Engineer: The target is a bacterial VOC family protein: MDPRPALAIGHVSLRVSDVARAAAFYEALGLRPVMKSPGLAICELRGGTHLMLFRARGTPRKGPVRSFDFMVDDVEAFRAQLAAAGLAPADLRDDARGGHRYFEVTDPDGHALTVFSSHTSGRPV

The starting binder is a nanobody: DVQLQESGGGLVQAGGSLRLSCAASGSQVERLIVGWWRQAPGKEREFVARILGTEFTFLADSVKGRFTISIDSAENTLALQMNRLKPEDTAVYYCFAFQFRGYWGQGTQVTVSS

Predicted starting complex, target first:
Amino acid sequence: MDPRPALAIGHVSLRVSDVARAAAFYEALGLRPVMKSPGLAICELRGGTHLMLFRARGTPRKGPVRSFDFMVDDVEAFRAQLAAAGLAPADLRDDARGGHRYFEVTDPDGHALTVFSSHTSGRPV
Amino acid sequence: DVQLQESGGGLVQAGGSLRLSCAASGSQVERLIVGWWRQAPGKEREFVARILGTEFTFLADSVKGRFTISIDSAENTLALQMNRLKPEDTAVYYCFAFQFRGYWGQGTQVTVSS
Repeated sequence: MDPRPALAIGHVSLRVSDVARAAAFYEALGLRPVMKSPGLAICELRGGTHLMLFRARGTPRKGPVRSFDFMVDDVEAFRAQLAAAGLAPADLRDDARGGHRYFEVTDPDGHALTVFSSHTSGRPV
Repeated sequence: DVQLQESGGGLVQAGGSLRLSCAASGSQVERLIVGWWRQAPGKEREFVARILGTEFTFLADSVKGRFTISIDSAENTLALQMNRLKPEDTAVYYCFAFQFRGYWGQGTQVTVSS
């Protein structure tokens, strides 16, 4: 029997300039909206982690998000879907040291999100 | 699943205008990335325009200033207003939506005669 660890990441967050616009972007990526308000949206990831989208007081910082990343079961197929949607995802790259393939996609505020190939060996979480 | 149905294609003289419409079902268009691609005879399908929500738009350089993309939340439709049409705009135009995965309409023919 393979016991599931007791801890999970509960929340990750971003500062965004327009909460409704950001929520729509992440919903289009496949996150499940669970709450929206003028100052905060909450979107659920697979496994129950919440992405908190807080309205920024100033201009949100552009560039790579370093505090969290995404994974998907089929990174090549997912990248192709985003390209077809006109989101201009970056080229797929190999991480030889970690054994992953990955790409970046940028949200409406300029946050660069990294999407990795799955770590789960196909297991559901 | 999202289902998409295009309408409004047809034959038009160069310099004329057409308005394409795409009816969506299965989700609200303002919660999707929606847009248009086109395919001319013998060519690969190419991006035309997309919109996220009501205001976050992006158009291909070849149509900037001539085409406008919009959504109608009440009718759950998206539209492509095409002005100053050229023979080079002749193509089958496909409605496209993205939510987790991509969805395509069946296409509508636009023919621009010189």

Where do they meet?

Analyst: Mainly along two target helices, one including Arg21 to Leu29 and the other Gln81 to Ala85, and the loops after them. Numbering is sequential along each chain, with no antibody scheme. Every structure and outcome here is a computed prediction, untested by experiment.

Engineer: Each round alters the working design, the best so far. Is binding worse with isoleucine in place of Gln99, in CDR3?

Analyst: Yes, it is predicted to be worse, so Gln99 stays. Glutamine only grazes target Glu27 and Ala28, yet the variant has no reliable pose. Perhaps a branched hydrocarbon sits poorly beside that acid.

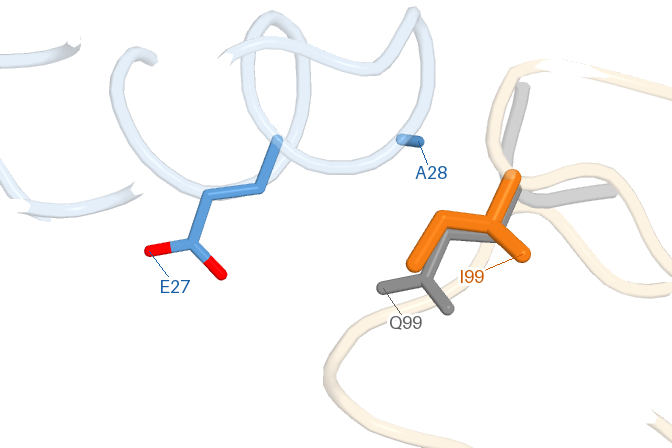
Isoleucine in place of Gln99 near target Glu27 and Ala28, with the old side chain gray, the new orange and the target blue. The close-ups each come from a single predicted structure, whose polar contacts are dashed; the text follows the consensus of the predictions, so the two can differ.

Engineer: Is tryptophan in place of Phe56, in CDR2, favourable?

Analyst: Yes, predicted binding improves greatly, and this becomes the working design. Phenylalanine rests against target Arg21, whereas the larger ring reaches target Phe25, Leu87 and Pro108, plausibly covering a hydrophobic patch. Binder Arg50 also gains a hydrogen bond to the backbone of target Gly86.

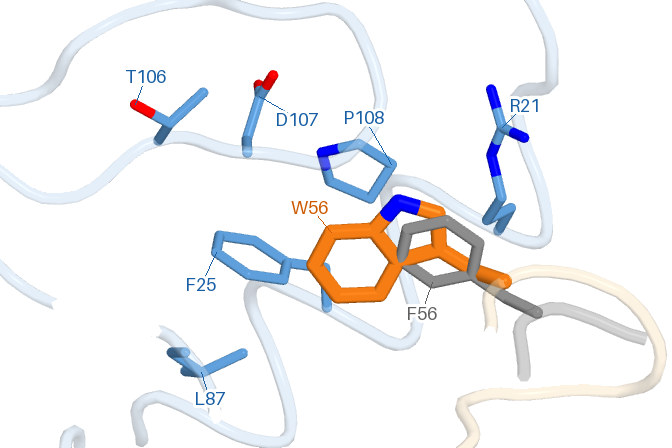
Tryptophan in place of Phe56, with target Arg21, Phe25, Leu87 and Pro108.

Engineer: Can valine in place of Arg50 and tyrosine in place of Leu52, both in CDR2, out-bind the working design?

Analyst: No, the pair falls far short in the prediction, with no dependable pose. Valine cannot make arginine's hydrogen bond, and tyrosine may crowd target Ala24 and Phe25, where leucine fits. Either could be responsible.

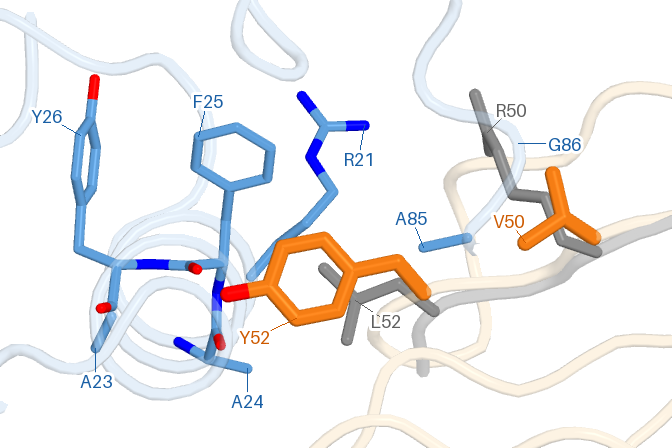
Valine and tyrosine in place of Arg50 and Leu52, laid onto the earlier pose near target Ala24, Phe25 and Gly86.

Engineer: True or false: lysine in place of Phe96 with leucine in place of Phe100, both in CDR3, leaves binding about equal.

Analyst: False; modelled binding is far worse and the pose uncertain. Phe96 lies against target Ala85, while Phe100 covers target Gly30 and bonds backbone to backbone with target Ala28. A charge beside alanine could be costly, but the substitutions aren't separated.

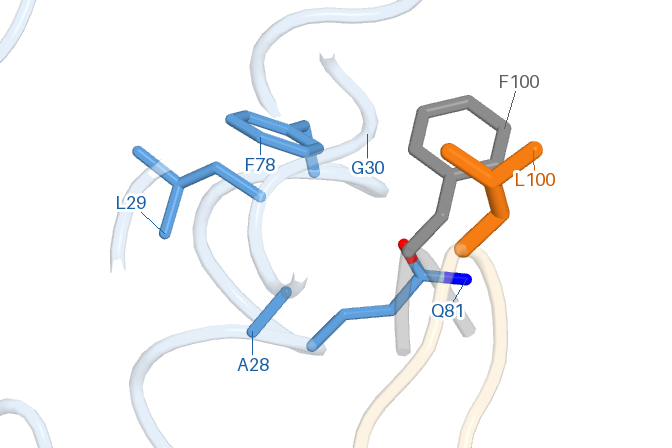
Leucine in place of Phe100, laid onto the earlier pose near target Ala28 and Gly30.

Engineer: Is the binder worse with valine in place of Trp56?

Analyst: Yes, far worse by prediction, and no convincing pose emerges. Valine is probably too small to span target Phe25, Leu87 and Pro108.

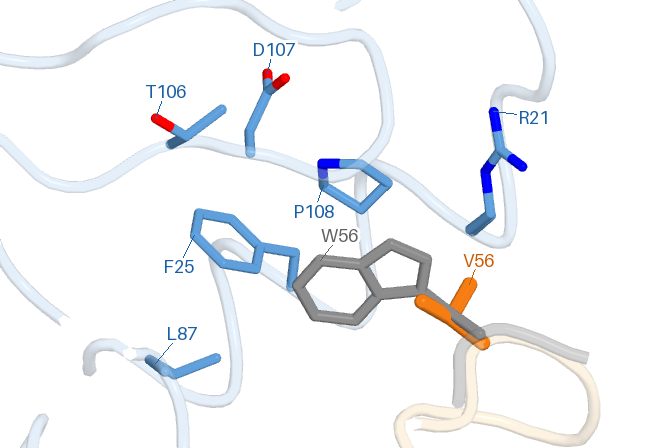
Valine in place of Trp56, with target Phe25, Leu87 and Pro108.

Engineer: Is isoleucine in place of Arg31, in CDR1, favourable?

Analyst: No, it is predicted to be unfavourable. The salt bridge to target Glu27 disappears, and isoleucine finds no lasting contact. Binder Leu32 now touches target Glu27 and Ala28, but binder Trp56 loses its patch, suggesting the bridge helps position the whole nanobody.

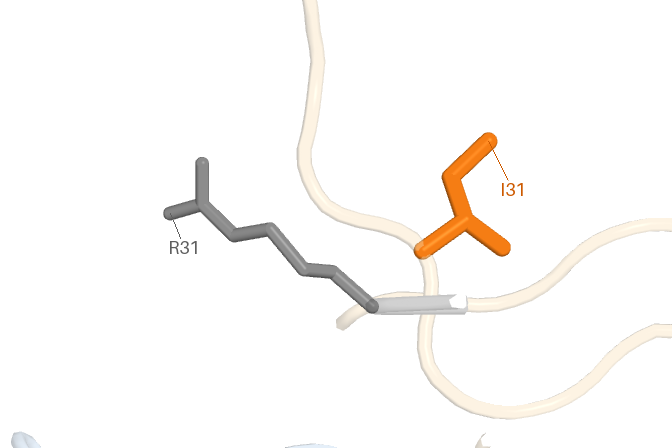
Isoleucine in place of Arg31, with the old binder laid onto the new pose and no target residue close enough to draw.

Engineer: Can valine in place of Phe100 out-bind the working design?

Analyst: No, they roughly tie in the prediction, so Phe100 stays. Contact with target Gly30 goes, but the backbone hydrogen bond to target Ala28 survives. That bond may matter more than the ring.

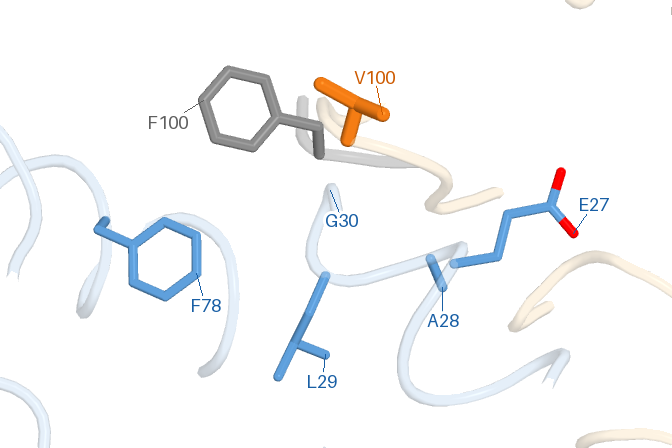
Valine in place of Phe100, with target Ala28 and Gly30.

Engineer: True or false: tyrosine in place of Phe96 with valine in place of Phe98, in CDR3, binds about equally.

Analyst: False; computed binding is far worse. Tyrosine adds a hydrogen bond to the backbone of target Ala85, but valine keeps only target Ala28 and Ala85, losing Gln81 and Leu82. Binder Arg31's salt bridge and Phe100's backbone bond also vanish, so the loop may sit differently.

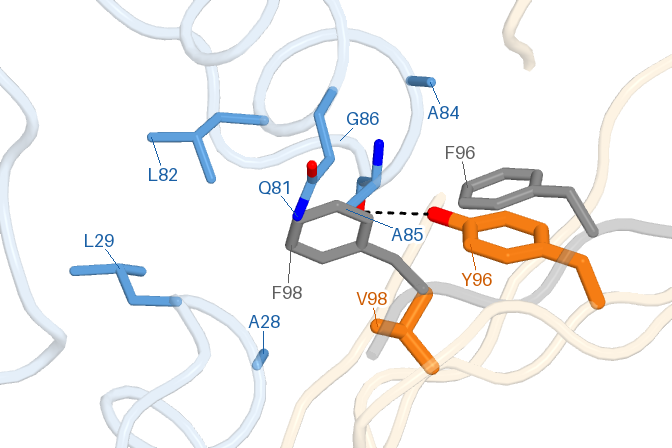
Tyrosine and valine in place of Phe96 and Phe98, with target Ala28, Gln81, Leu82 and Ala85.

Engineer: Is binding worse with alanine in place of Arg50 and isoleucine in place of Trp56?

Analyst: Yes, much worse as modelled, with no trustworthy pose. The pair removes both the hydrogen bond donor for target Gly86 and the broad ring over the hydrophobic patch.

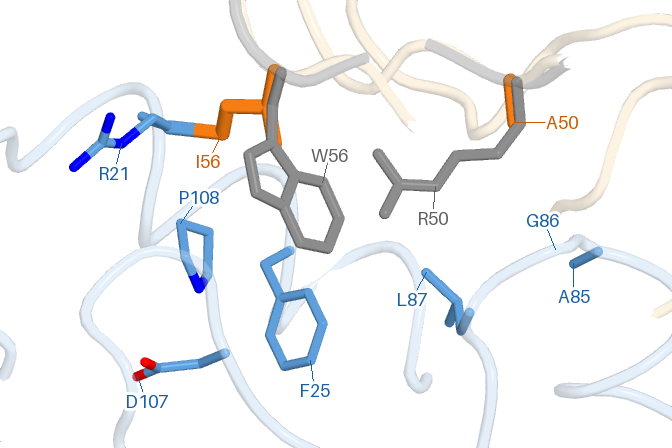
Alanine and isoleucine in place of Arg50 and Trp56, with target Phe25, Gly86, Leu87 and Pro108.

Engineer: Is glycine in place of Arg50 favourable on its own?

Analyst: No, it is predicted to be highly unfavourable, and the pose is unresolved. This isolates position 50. Losing arginine's bond and packing at target Gly86 is a likely cause, though glycine could also loosen the binder's backbone.

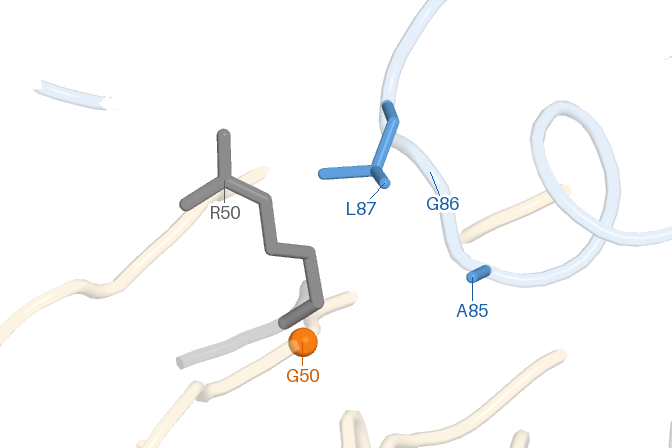
Glycine in place of Arg50, with target Ala85, Gly86 and Leu87.

Engineer: Can proline in place of Ile33, in CDR1, with methionine in place of Arg101, in CDR3, out-bind the working design?

Analyst: No, predicted binding falls far short, without a settled pose. Ile33 nestles against target Ala28, Ala85 and Leu87, while Arg101 merely brushes target Gln81. Proline may disrupt that packing and the backbone, though methionine cannot be cleared.

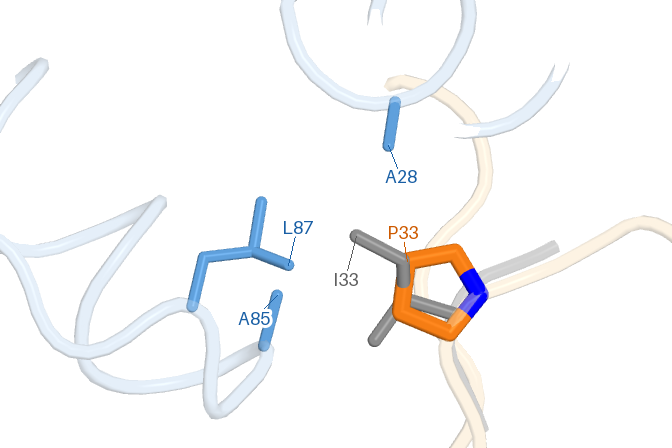
Proline in place of Ile33, with target Ala28, Ala85 and Leu87.

Engineer: True or false: aspartate in place of Glu55, in CDR2, with leucine in place of Phe98 binds about equally.

Analyst: False; the pair is predicted to bind better and is carried forward. Glutamate has no stable contact, whereas the shorter aspartate forms a salt bridge with target Arg21. Leucine keeps target Ala28 and Ala85 but gives up Gln81 and Leu82, and binder Ile33 gains target Phe25. The bridge is a plausible contributor, but neither substitution is tested alone.

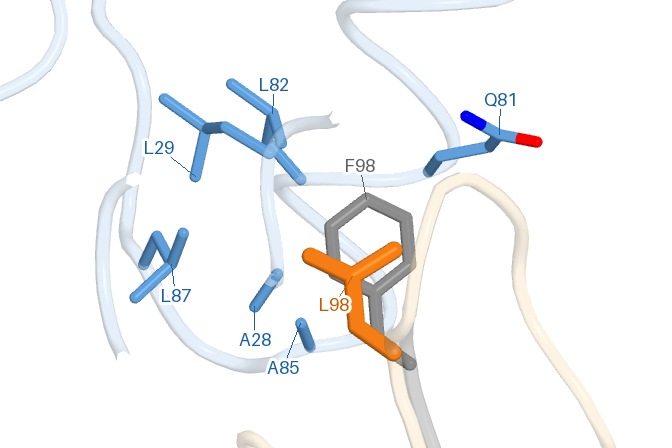
Leucine in place of Phe98, with target Ala28, Gln81, Leu82 and Ala85.

Engineer: Is the binder worse with histidine in place of Leu98?

Analyst: Yes, far worse in the prediction. Histidine reaches target Gln81 and hydrogen-bonds to the backbone of target Ala28, but binder Phe100 loses its own bond there. Binder Arg31 also ends up near the like charge of target Lys36. A polar ring seems to unsettle this largely nonpolar spot.

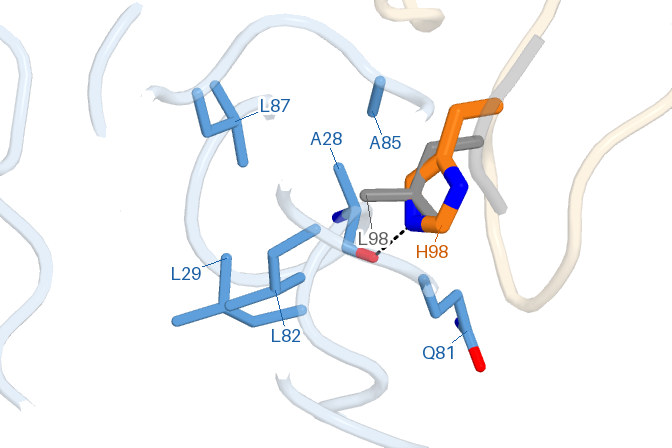
Histidine in place of Leu98, with target Ala28, Gln81 and Ala85.

Engineer: Is tyrosine in place of Phe96 with valine in place of Leu98 favourable?

Analyst: No, computed binding is again far worse. Valine keeps leucine's partners and tyrosine bonds to target Ala85, yet contact with target Ala84, binder Arg31's bridge and Phe100's backbone bond all go. The new hydrogen bond apparently cannot compensate.

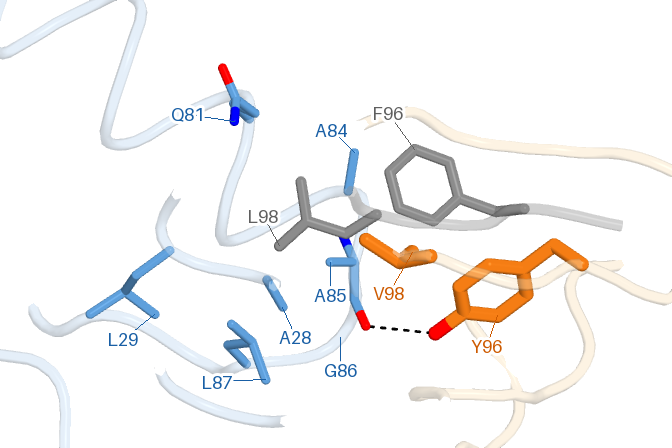
Tyrosine and valine in place of Phe96 and Leu98, with target Ala28, Ala84 and Ala85.

Engineer: Can arginine in place of Phe58, in CDR2, with histidine in place of Gln99 out-bind the working design?

Analyst: Yes, it is predicted to, and both are kept. The old residues hardly touch the target. Arginine now hydrogen-bonds to the backbone of target Gly86, and histidine rests against target Glu27 and hydrogen-bonds to it. Both supply donors to nearby oxygens, so either may help.

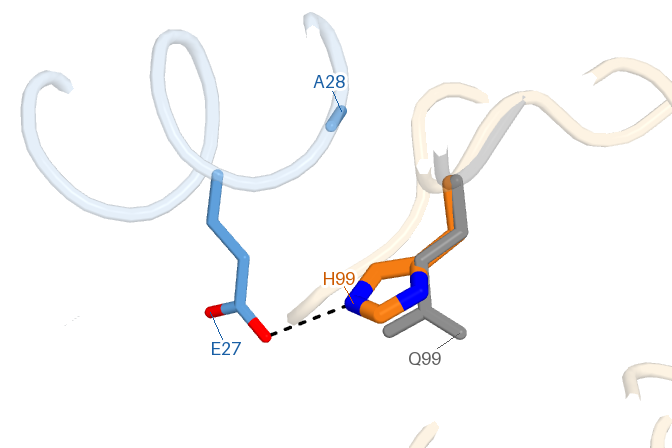
Histidine in place of Gln99, with target Glu27 and Ala28.

Engineer: True or false: methionine in place of Trp56 binds about equally.

Analyst: False; predicted binding is worse, so tryptophan stays. Methionine touches target Arg21 and Pro108 but loses Phe25, Leu87 and Asp107, and binder Asp55's salt bridge breaks. A flexible chain seems a poor replacement for the broad ring.

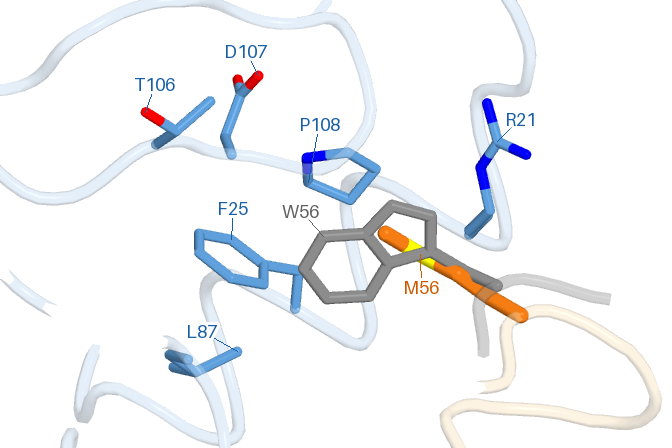
Methionine in place of Trp56, with target Arg21, Phe25, Leu87, Asp107 and Pro108.

Engineer: Which design is best overall?

Analyst: The one carrying Asp55, Trp56, Arg58, Leu98 and His99, predicted to bind far better than the start, with a confidently modelled interface: DVQLQESGGGLVQAGGSLRLSCAASGSQVERLIVGWWRQAPGKEREFVARILGTDWTRLADSVKGRFTISIDSAENTLALQMNRLKPEDTAVYYCFALHFRGYWGQGTQVTVSS

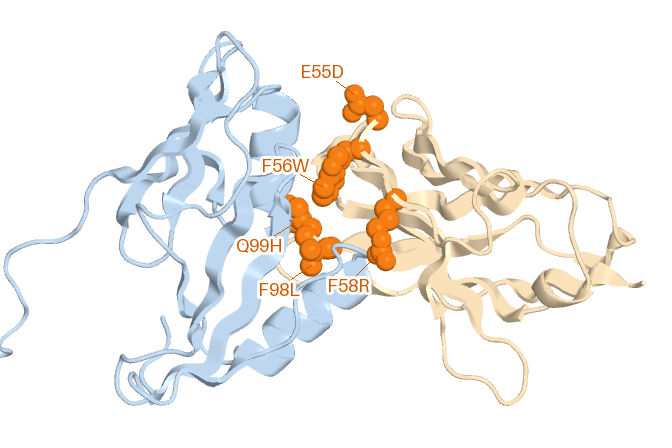
The final complex, with the target pale blue, the binder pale orange and side chains that differ from the start as orange spheres.

Engineer: What does this target want from a binder?

Analyst: The predictions favour tryptophan at binder position 56, over target Phe25, Leu87 and Pro108, and nonpolar side chains at binder positions 33, 52, 96 and 98, against the alanine-rich helices. Around these, they favour binder Arg31 facing target Glu27 and binder Arg50 bonding to target Gly86. Binder Asp55, Arg58 and His99 add polar contacts, though each is supported only as part of a pair. Position 100 tolerates valine, with its backbone bond to target Ala28 intact.

They disfavour shrinking position 56, removing Arg31 or Arg50, isoleucine at 99, histidine at 98, and tyrosine at 96 together with valine at 98. In these models, a new hydrogen bond does not pay when established contacts are lost with it.